The target was a transcription regulator TrmB N-terminal domain-containing protein from the TACK group.

Target sequence: MVGTMNILSVALKLLGMGRGEERLARHIYRKCGCTVSEIEKELKISRRTIYKNLIKLVKVGIVRRIPSEVNGRLAYMYHPLSSKELADLIKSRLDEVLGREEDVDSGTG

Starting nanobody, numbered sequentially along the chain: QVQLVESGGGLVQAGGSLRLSCAASGFTFPPEFMYWYRQAPGKEREWVAAISLDSDYIEYADSVKGRFTISRDNAKNTVYLQMNSLKPEDTAVYYCYVDEPSDYWGQGTQVTVSA

Structure prediction before any mutation:
Amino acid sequence: MVGTMNILSVALKLLGMGRGEERLARHIYRKCGCTVSEIEKELKISRRTIYKNLIKLVKVGIVRRIPSEVNGRLAYMYHPLSSKELADLIKSRLDEVLGREEDVDSGTG
Amino acid sequence: QVQLVESGGGLVQAGGSLRLSCAASGFTFPPEFMYWYRQAPGKEREWVAAISLDSDYIEYADSVKGRFTISRDNAKNTVYLQMNSLKPEDTAVYYCYVDEPSDYWGQGTQVTVSA
């Protein structure tokens, strides 16, 4: 059975993520959710650098972020996808690249 | 539709102070970071300051450190730049910026510091 981290590696390469994004994605997936503040303390990378890499991960869909409140202050929580959600993401992006939108349910006769 | 509107610019003598405001709208939740940039005539736009959502992370360009203070009020979705000990070299159009969900710039506010 292929583990989530192996599927994550495929998604990162497919979506053109670099080393900075990869480091953050692996951290988020191992921790199963965290704030930018927590990542900063744990990885000892500047919060601004973390944010710039995180926004790319959110934009491509590899992590999701959820509005929250931590210690009475507004924050985002950054969460991993499940292995199924990652696989679905990979399939969806491959379909877009390969031009298979016309074959989606309505196109098969 | 994200919209950023700067205000508070003007003409001030060297050594004086100005406070800039940037009102942000179109966000359902405040952005992780808000930024100030500036652009002097004939120069490239340069970063000035950044502030995190929780205001615990604040960073300044070396040229303004100790003189400028960034702050934000998430209830009003507004970021401020308090500029003290202004120098002629601070003369520029000052821009508010966010980079989520994509790059958004305000129209800018002119700051002119006379000798």

All structures and effects were computed, and none was confirmed by experiment.

Our calculations indicated that mutating binder tyrosine 57 to phenylalanine strongly disfavored complex formation. In the parent, this CDR2 residue lay against target Arg47 and Arg48, whereas the mutant could not be placed reliably. Only a hydroxyl had been removed, which suggested that a polar tip mattered beside these arginines.

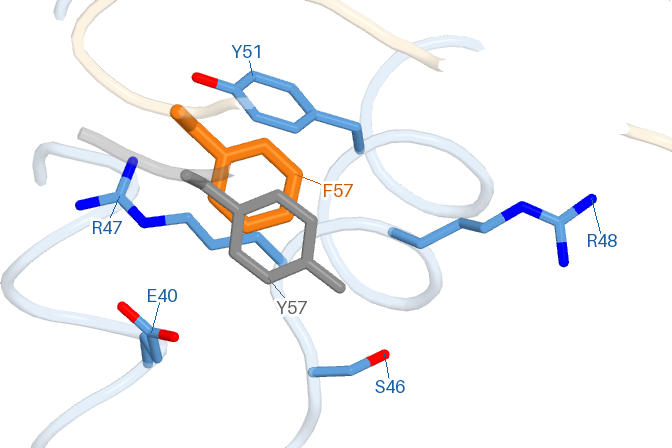
Tyrosine 57 to phenylalanine, with the old side chain in gray, the new one in orange and target residues, including Arg47 and Arg48, in blue. The close-ups each come from a single predicted structure, whose polar contacts are dashed; the discussion ignores those that don't recur across predictions.

The mutation of leucine 53 to glycine was predicted to be sharply affinity-reducing. This CDR2 leucine had covered Leu74, Ala75 and Tyr76 on a target strand, and no dependable complex emerged without it. Glycine presumably left that surface bare and loosened the loop.

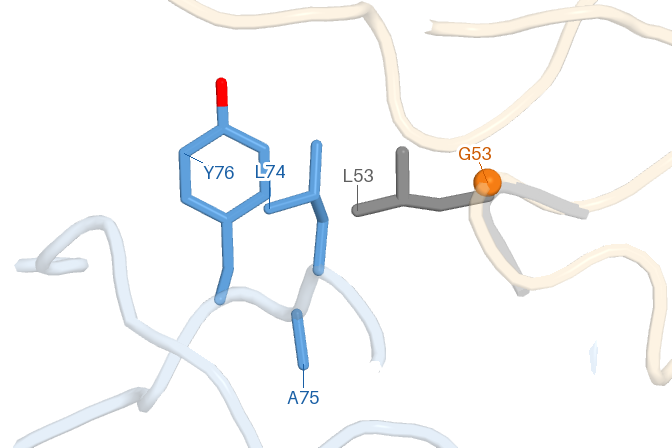
Leucine 53 to glycine, overlaid on the parent's pose beside target Leu74, Ala75 and Tyr76.

The mutant combining proline 30 to alanine with glutamate 100 to glycine showed a large loss in computed affinity. Pro30 in CDR1 had touched target Leu74 and made a backbone hydrogen bond to Tyr76. Glu100 in CDR3 had hydrogen-bonded to target Tyr51, rested against Ile55 and formed a salt bridge with Arg65. The mutant's placement was uncertain, and either mutation could have been responsible.

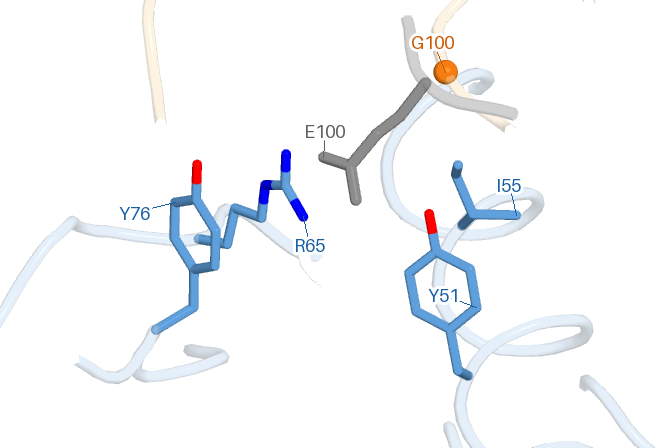
Glutamate 100 to glycine, overlaid on the parent's pose near target Tyr51, Ile55 and Arg65.

With proline 30 to leucine and leucine 53 to isoleucine, predicted binding suffered badly. Both original residues had met the target strand at Leu74 and Tyr76, and the mutant found no convincing fit. Losing proline's rigidity or moving the branch point at position 53 might have disturbed this packing.

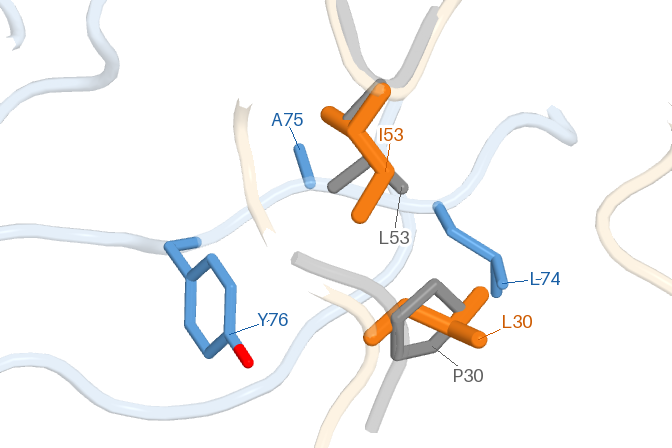
Proline 30 to leucine and leucine 53 to isoleucine, overlaid on the parent's pose beside target Leu74, Ala75 and Tyr76.

Following mutation of tyrosine 57 to glutamate, the target was expected to be bound far more weakly than by the parent. An acid might seem suited to target Arg47 and Arg48, yet no reliable complex was obtained. Taken with the phenylalanine result, this implied that the site favored the ring and hydroxyl together.

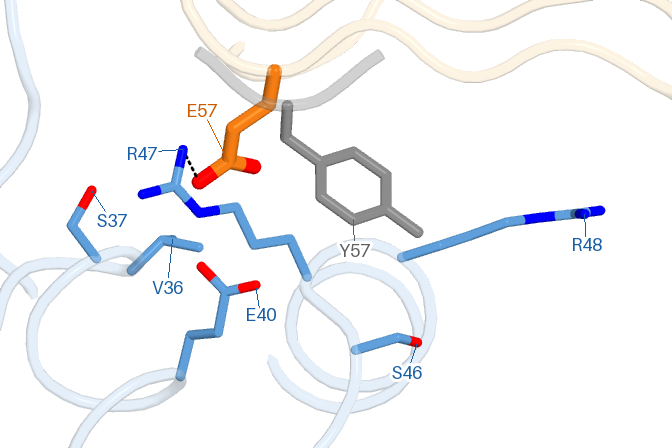
Tyrosine 57 to glutamate, near target Glu40, Arg47 and Arg48.

The calculations indicated that aspartate 103 to glutamate was roughly neutral toward complex formation. Neither acid made a steady target contact from this CDR3 position. Binder Glu100 lost its packing against target Ile55 at no evident cost, and the parent was retained.

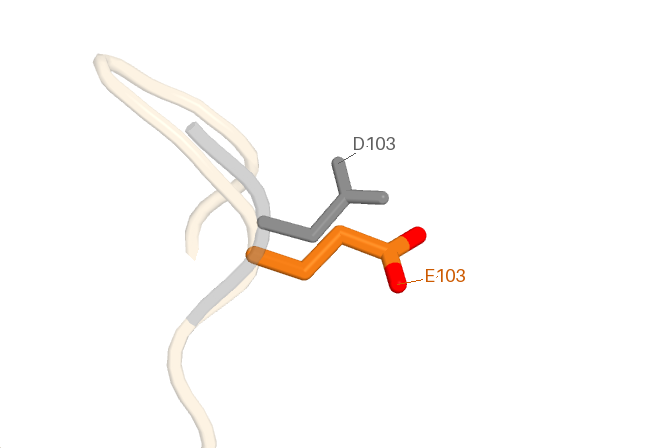
Aspartate 103 to glutamate, with no target residue close enough to draw.

Phenylalanine 33 to proline, paired with leucine 53 to isoleucine, was predicted to be affinity-reducing. Phe33 in CDR1 had spanned target Arg47, Arg48 and Tyr51, but proline reached only Tyr51. Ile53 kept the leucine's partners, while binder Asp56 switched its salt bridge from target Arg73 to Arg47. The missing aromatic ring was a plausible cause, although neither mutation was tested alone.

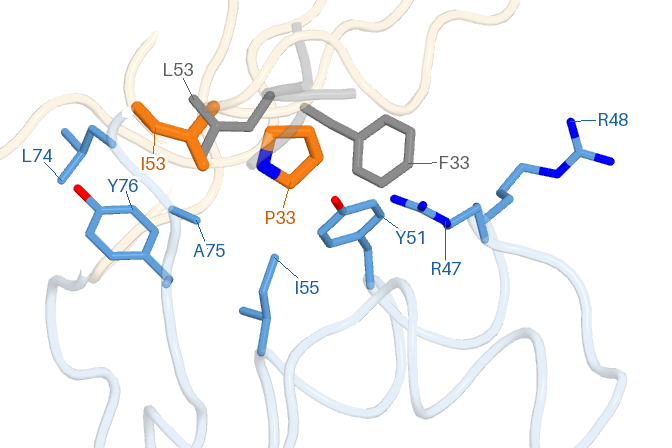
Phenylalanine 33 to proline and leucine 53 to isoleucine, with target Arg47, Arg48, Tyr51 and Leu74 to Tyr76.

The phenylalanine 29 to glycine mutant showed a steep loss in modelled affinity. This CDR1 ring had rested on target Pro67, Leu74, Ala75 and Tyr76, and without it the binder had no well-defined position. Burial of this largely nonpolar patch probably helped anchor the complex.

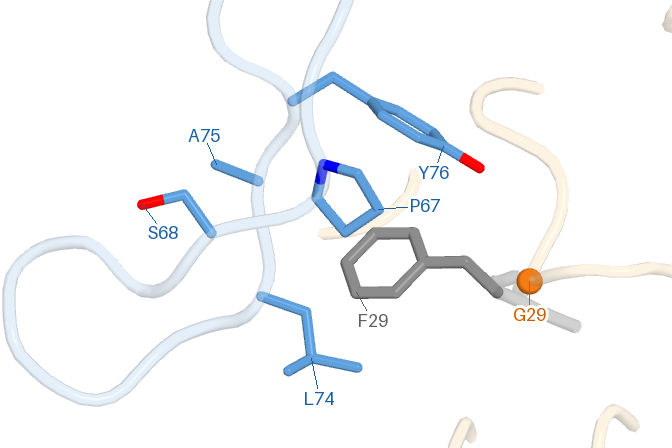
Phenylalanine 29 to glycine, overlaid on the parent's pose near target Pro67, Leu74 and Tyr76.

When glutamate 32 was changed to isoleucine, predicted binding suffered severely. The CDR1 glutamate had lain among target Tyr51, Tyr76 and Tyr78, hydrogen-bonding to the last. Isoleucine's branched, nonpolar side chain could not accept that bond, which may explain why no credible complex appeared.

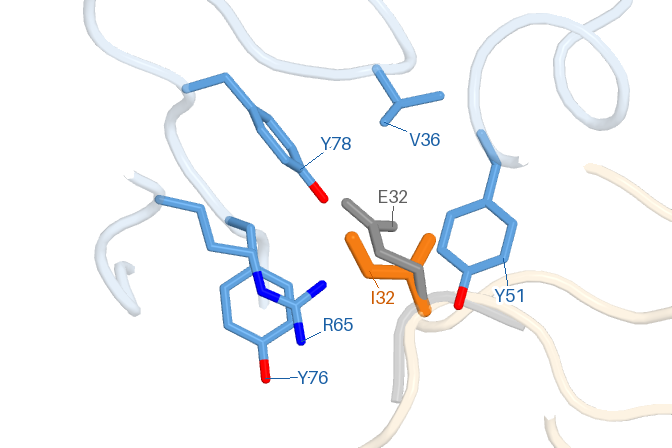
Glutamate 32 to isoleucine, overlaid on the parent's pose among target Tyr51, Tyr76 and Tyr78.

After mutation of proline 30 to leucine and glutamate 100 to glycine, the target was expected to be held much less well than by the parent. The mutant could not be positioned with confidence. As in the earlier pairing at these sites, it lacked both the proline beside target Leu74 and the carboxylate facing Arg65, and the larger residue at position 30 brought no rescue.

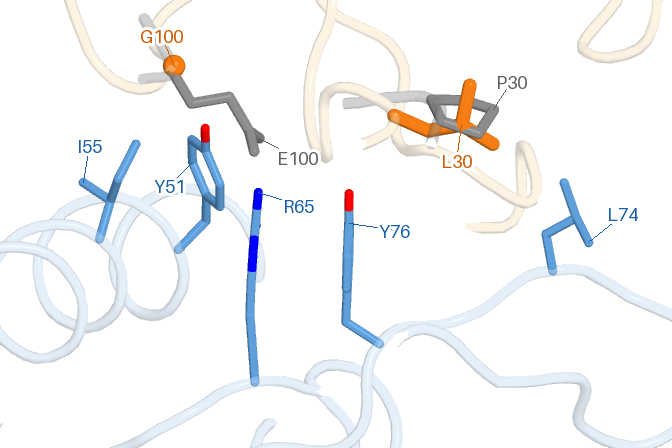
Proline 30 to leucine and glutamate 100 to glycine, overlaid on the parent's pose with target Tyr51, Arg65, Leu74 and Tyr76.

By our calculations, serine 55 to glycine neither favored nor disfavored complex formation appreciably. Neither residue engaged the target steadily from this CDR2 position, so there was probably little to lose. The starting design remained the parent.

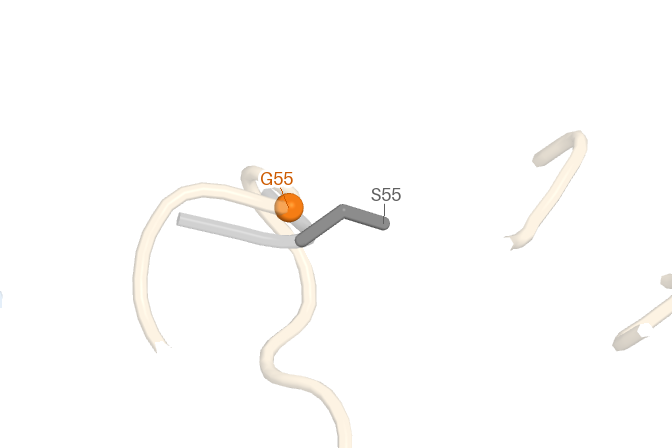
Serine 55 to glycine, with no target residue near enough to show.

Serine 52 to glutamine, together with isoleucine 58 to lysine, was predicted to be affinity-enhancing. In CDR2, Ser52 had only grazed target Arg47, whereas the longer glutamine hydrogen-bonded to it. Position 58 made no lasting contact before or after. Nearby, binder Asp54 exchanged a backbone hydrogen bond to target Arg73 for a salt bridge, while binder Phe29 lost its backbone bond to target Tyr76. Glutamine's reach offered an explanation, but the two mutations were not separated. Both were carried into the new parent.

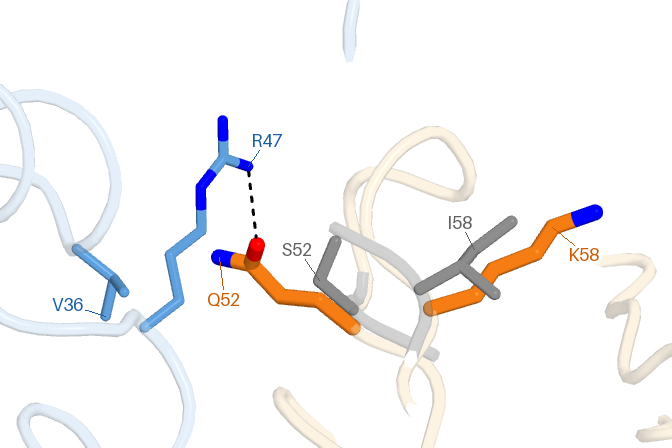
Serine 52 to glutamine and isoleucine 58 to lysine, with target Val36 and Arg47.

The proline 101 to glutamate mutant showed a gain in computed affinity over this parent. Both residues merely brushed target Lys59 from CDR3. However, binder Asp99 replaced its backbone hydrogen bond to that lysine with a salt bridge, and now bonded to target Tyr51 through the backbone. Removing proline may have let the loop adjust, and the added charge may have suited the lysine. The mutation was kept.

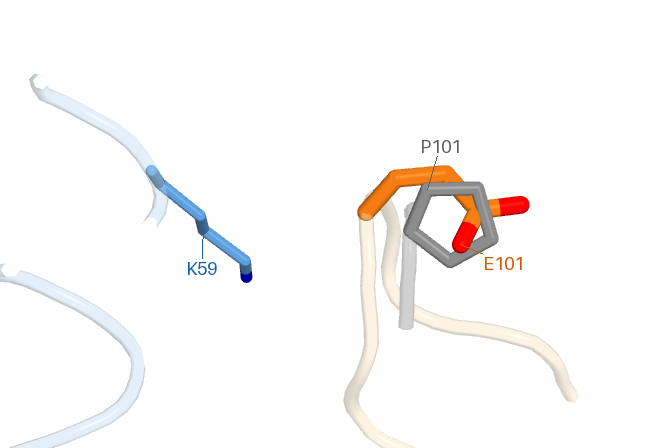
Proline 101 to glutamate, beside target Lys59.

When aspartate 103 to glutamate was tried in this new parent, predicted binding improved. Either acid made only marginal contact with target Lys59, so the contacts did not explain the gain. The same mutation had been neutral earlier, suggesting that its value depended on the surrounding sequence. This mutant became the parent.

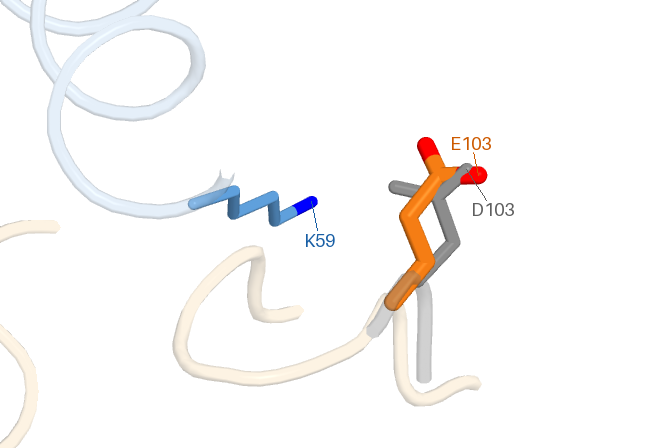
Aspartate 103 to glutamate, near target Lys59.

Following mutation of alanine 50 to aspartate and aspartate 99 to methionine, the target was expected to be bound far worse than by the parent. Position 50 in CDR2 stayed at the fringe of target Arg48. Met99 kept the backbone bond to target Tyr51 and leaned on Lys52 and Ile55, but gave up the salt bridge to Lys59. Binder Phe29 also slipped off target Leu74 and Ala75. The new packing may have been a poor substitute for the charge pair, though Asp50 could also have done harm.

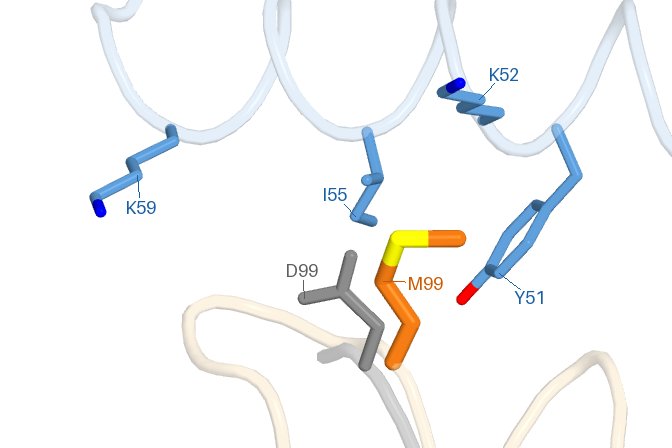
Aspartate 99 to methionine, with target Tyr51, Lys52, Ile55 and Lys59.

Our calculations found phenylalanine 29 to methionine about neutral toward complex formation. Methionine retained contact with target Pro67 and Tyr76 but not Leu74 or Ala75. Unlike glycine, it apparently supplied enough nonpolar bulk for this patch. The parent kept its phenylalanine.

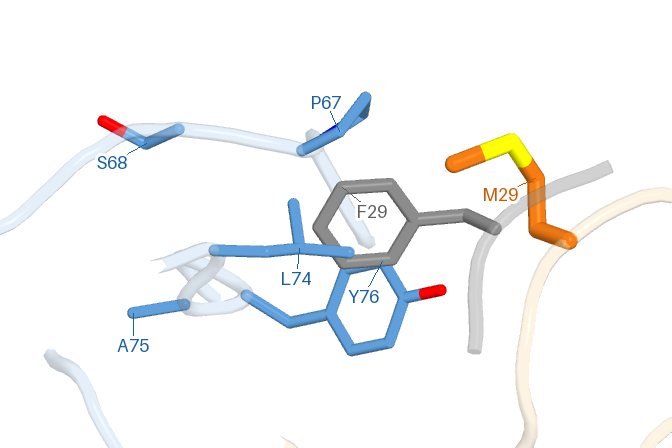
Phenylalanine 29 to methionine, near target Pro67, Leu74, Ala75 and Tyr76.

The combination of alanine 50 to valine and leucine 53 to arginine was predicted to be strongly affinity-reducing. Ala50 had scarcely reached target Arg48, whereas Leu53 had covered target Leu74, Ala75 and Tyr76. The mutant gave no trustworthy arrangement. A long, charged arginine probably fitted that nonpolar surface poorly, although crowding by valine could not be excluded.

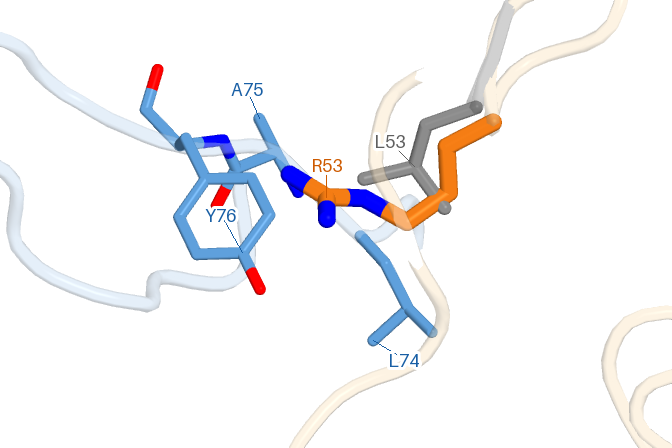
Leucine 53 to arginine, overlaid on the parent's pose beside target Leu74, Ala75 and Tyr76.

The best design therefore carried serine 52 to glutamine, isoleucine 58 to lysine, proline 101 to glutamate and aspartate 103 to glutamate. Its interface was modelled with confidence, and it was predicted to bind far better than the starting nanobody.

Final sequence: QVQLVESGGGLVQAGGSLRLSCAASGFTFPPEFMYWYRQAPGKEREWVAAIQLDSDYKEYADSVKGRFTISRDNAKNTVYLQMNSLKPEDTAVYYCYVDEESEYWGQGTQVTVSA

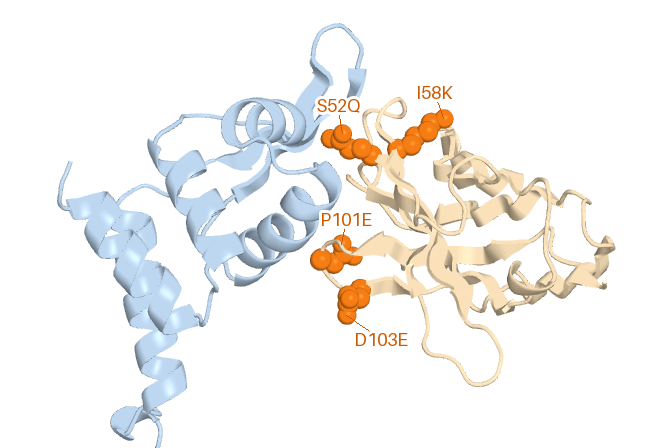
The final complex, with the target in pale blue, the binder in pale orange and the side chains that differ from the start as orange spheres.

Overall, the predictions favored nonpolar cover for the target surface around Pro67 and Leu74 to Tyr76. The binder supplied it through phenylalanine or methionine at position 29 and leucine at 53, with Pro30 alongside. Around target Arg47, Arg48 and Tyr51, they favored the binder's aromatic Phe33 and Tyr57. In the final model, Tyr57 hydrogen-bonded to the backbone of target Arg47, consistent with a role for its hydroxyl.

The favored polar contacts joined binder Glu32 to target Tyr78 and binder Gln52 to target Arg47. Binder acids met the target's basic residues: Asp54 paired with Arg47 and Arg73, Glu59 with Arg48, Asp99 with Lys59, and Glu100 with Arg65. Predicted gains came from the edge of this interface, including glutamates at binder positions 101 and 103 near target Lys59.

The predictions argued against glycine at binder position 29 or 53, isoleucine at 32, and phenylalanine or glutamate at 57. They also discouraged arginine at 53 and replacement of Pro30, Phe33, Ala50, Asp99 or Glu100, although that evidence came only from double mutants.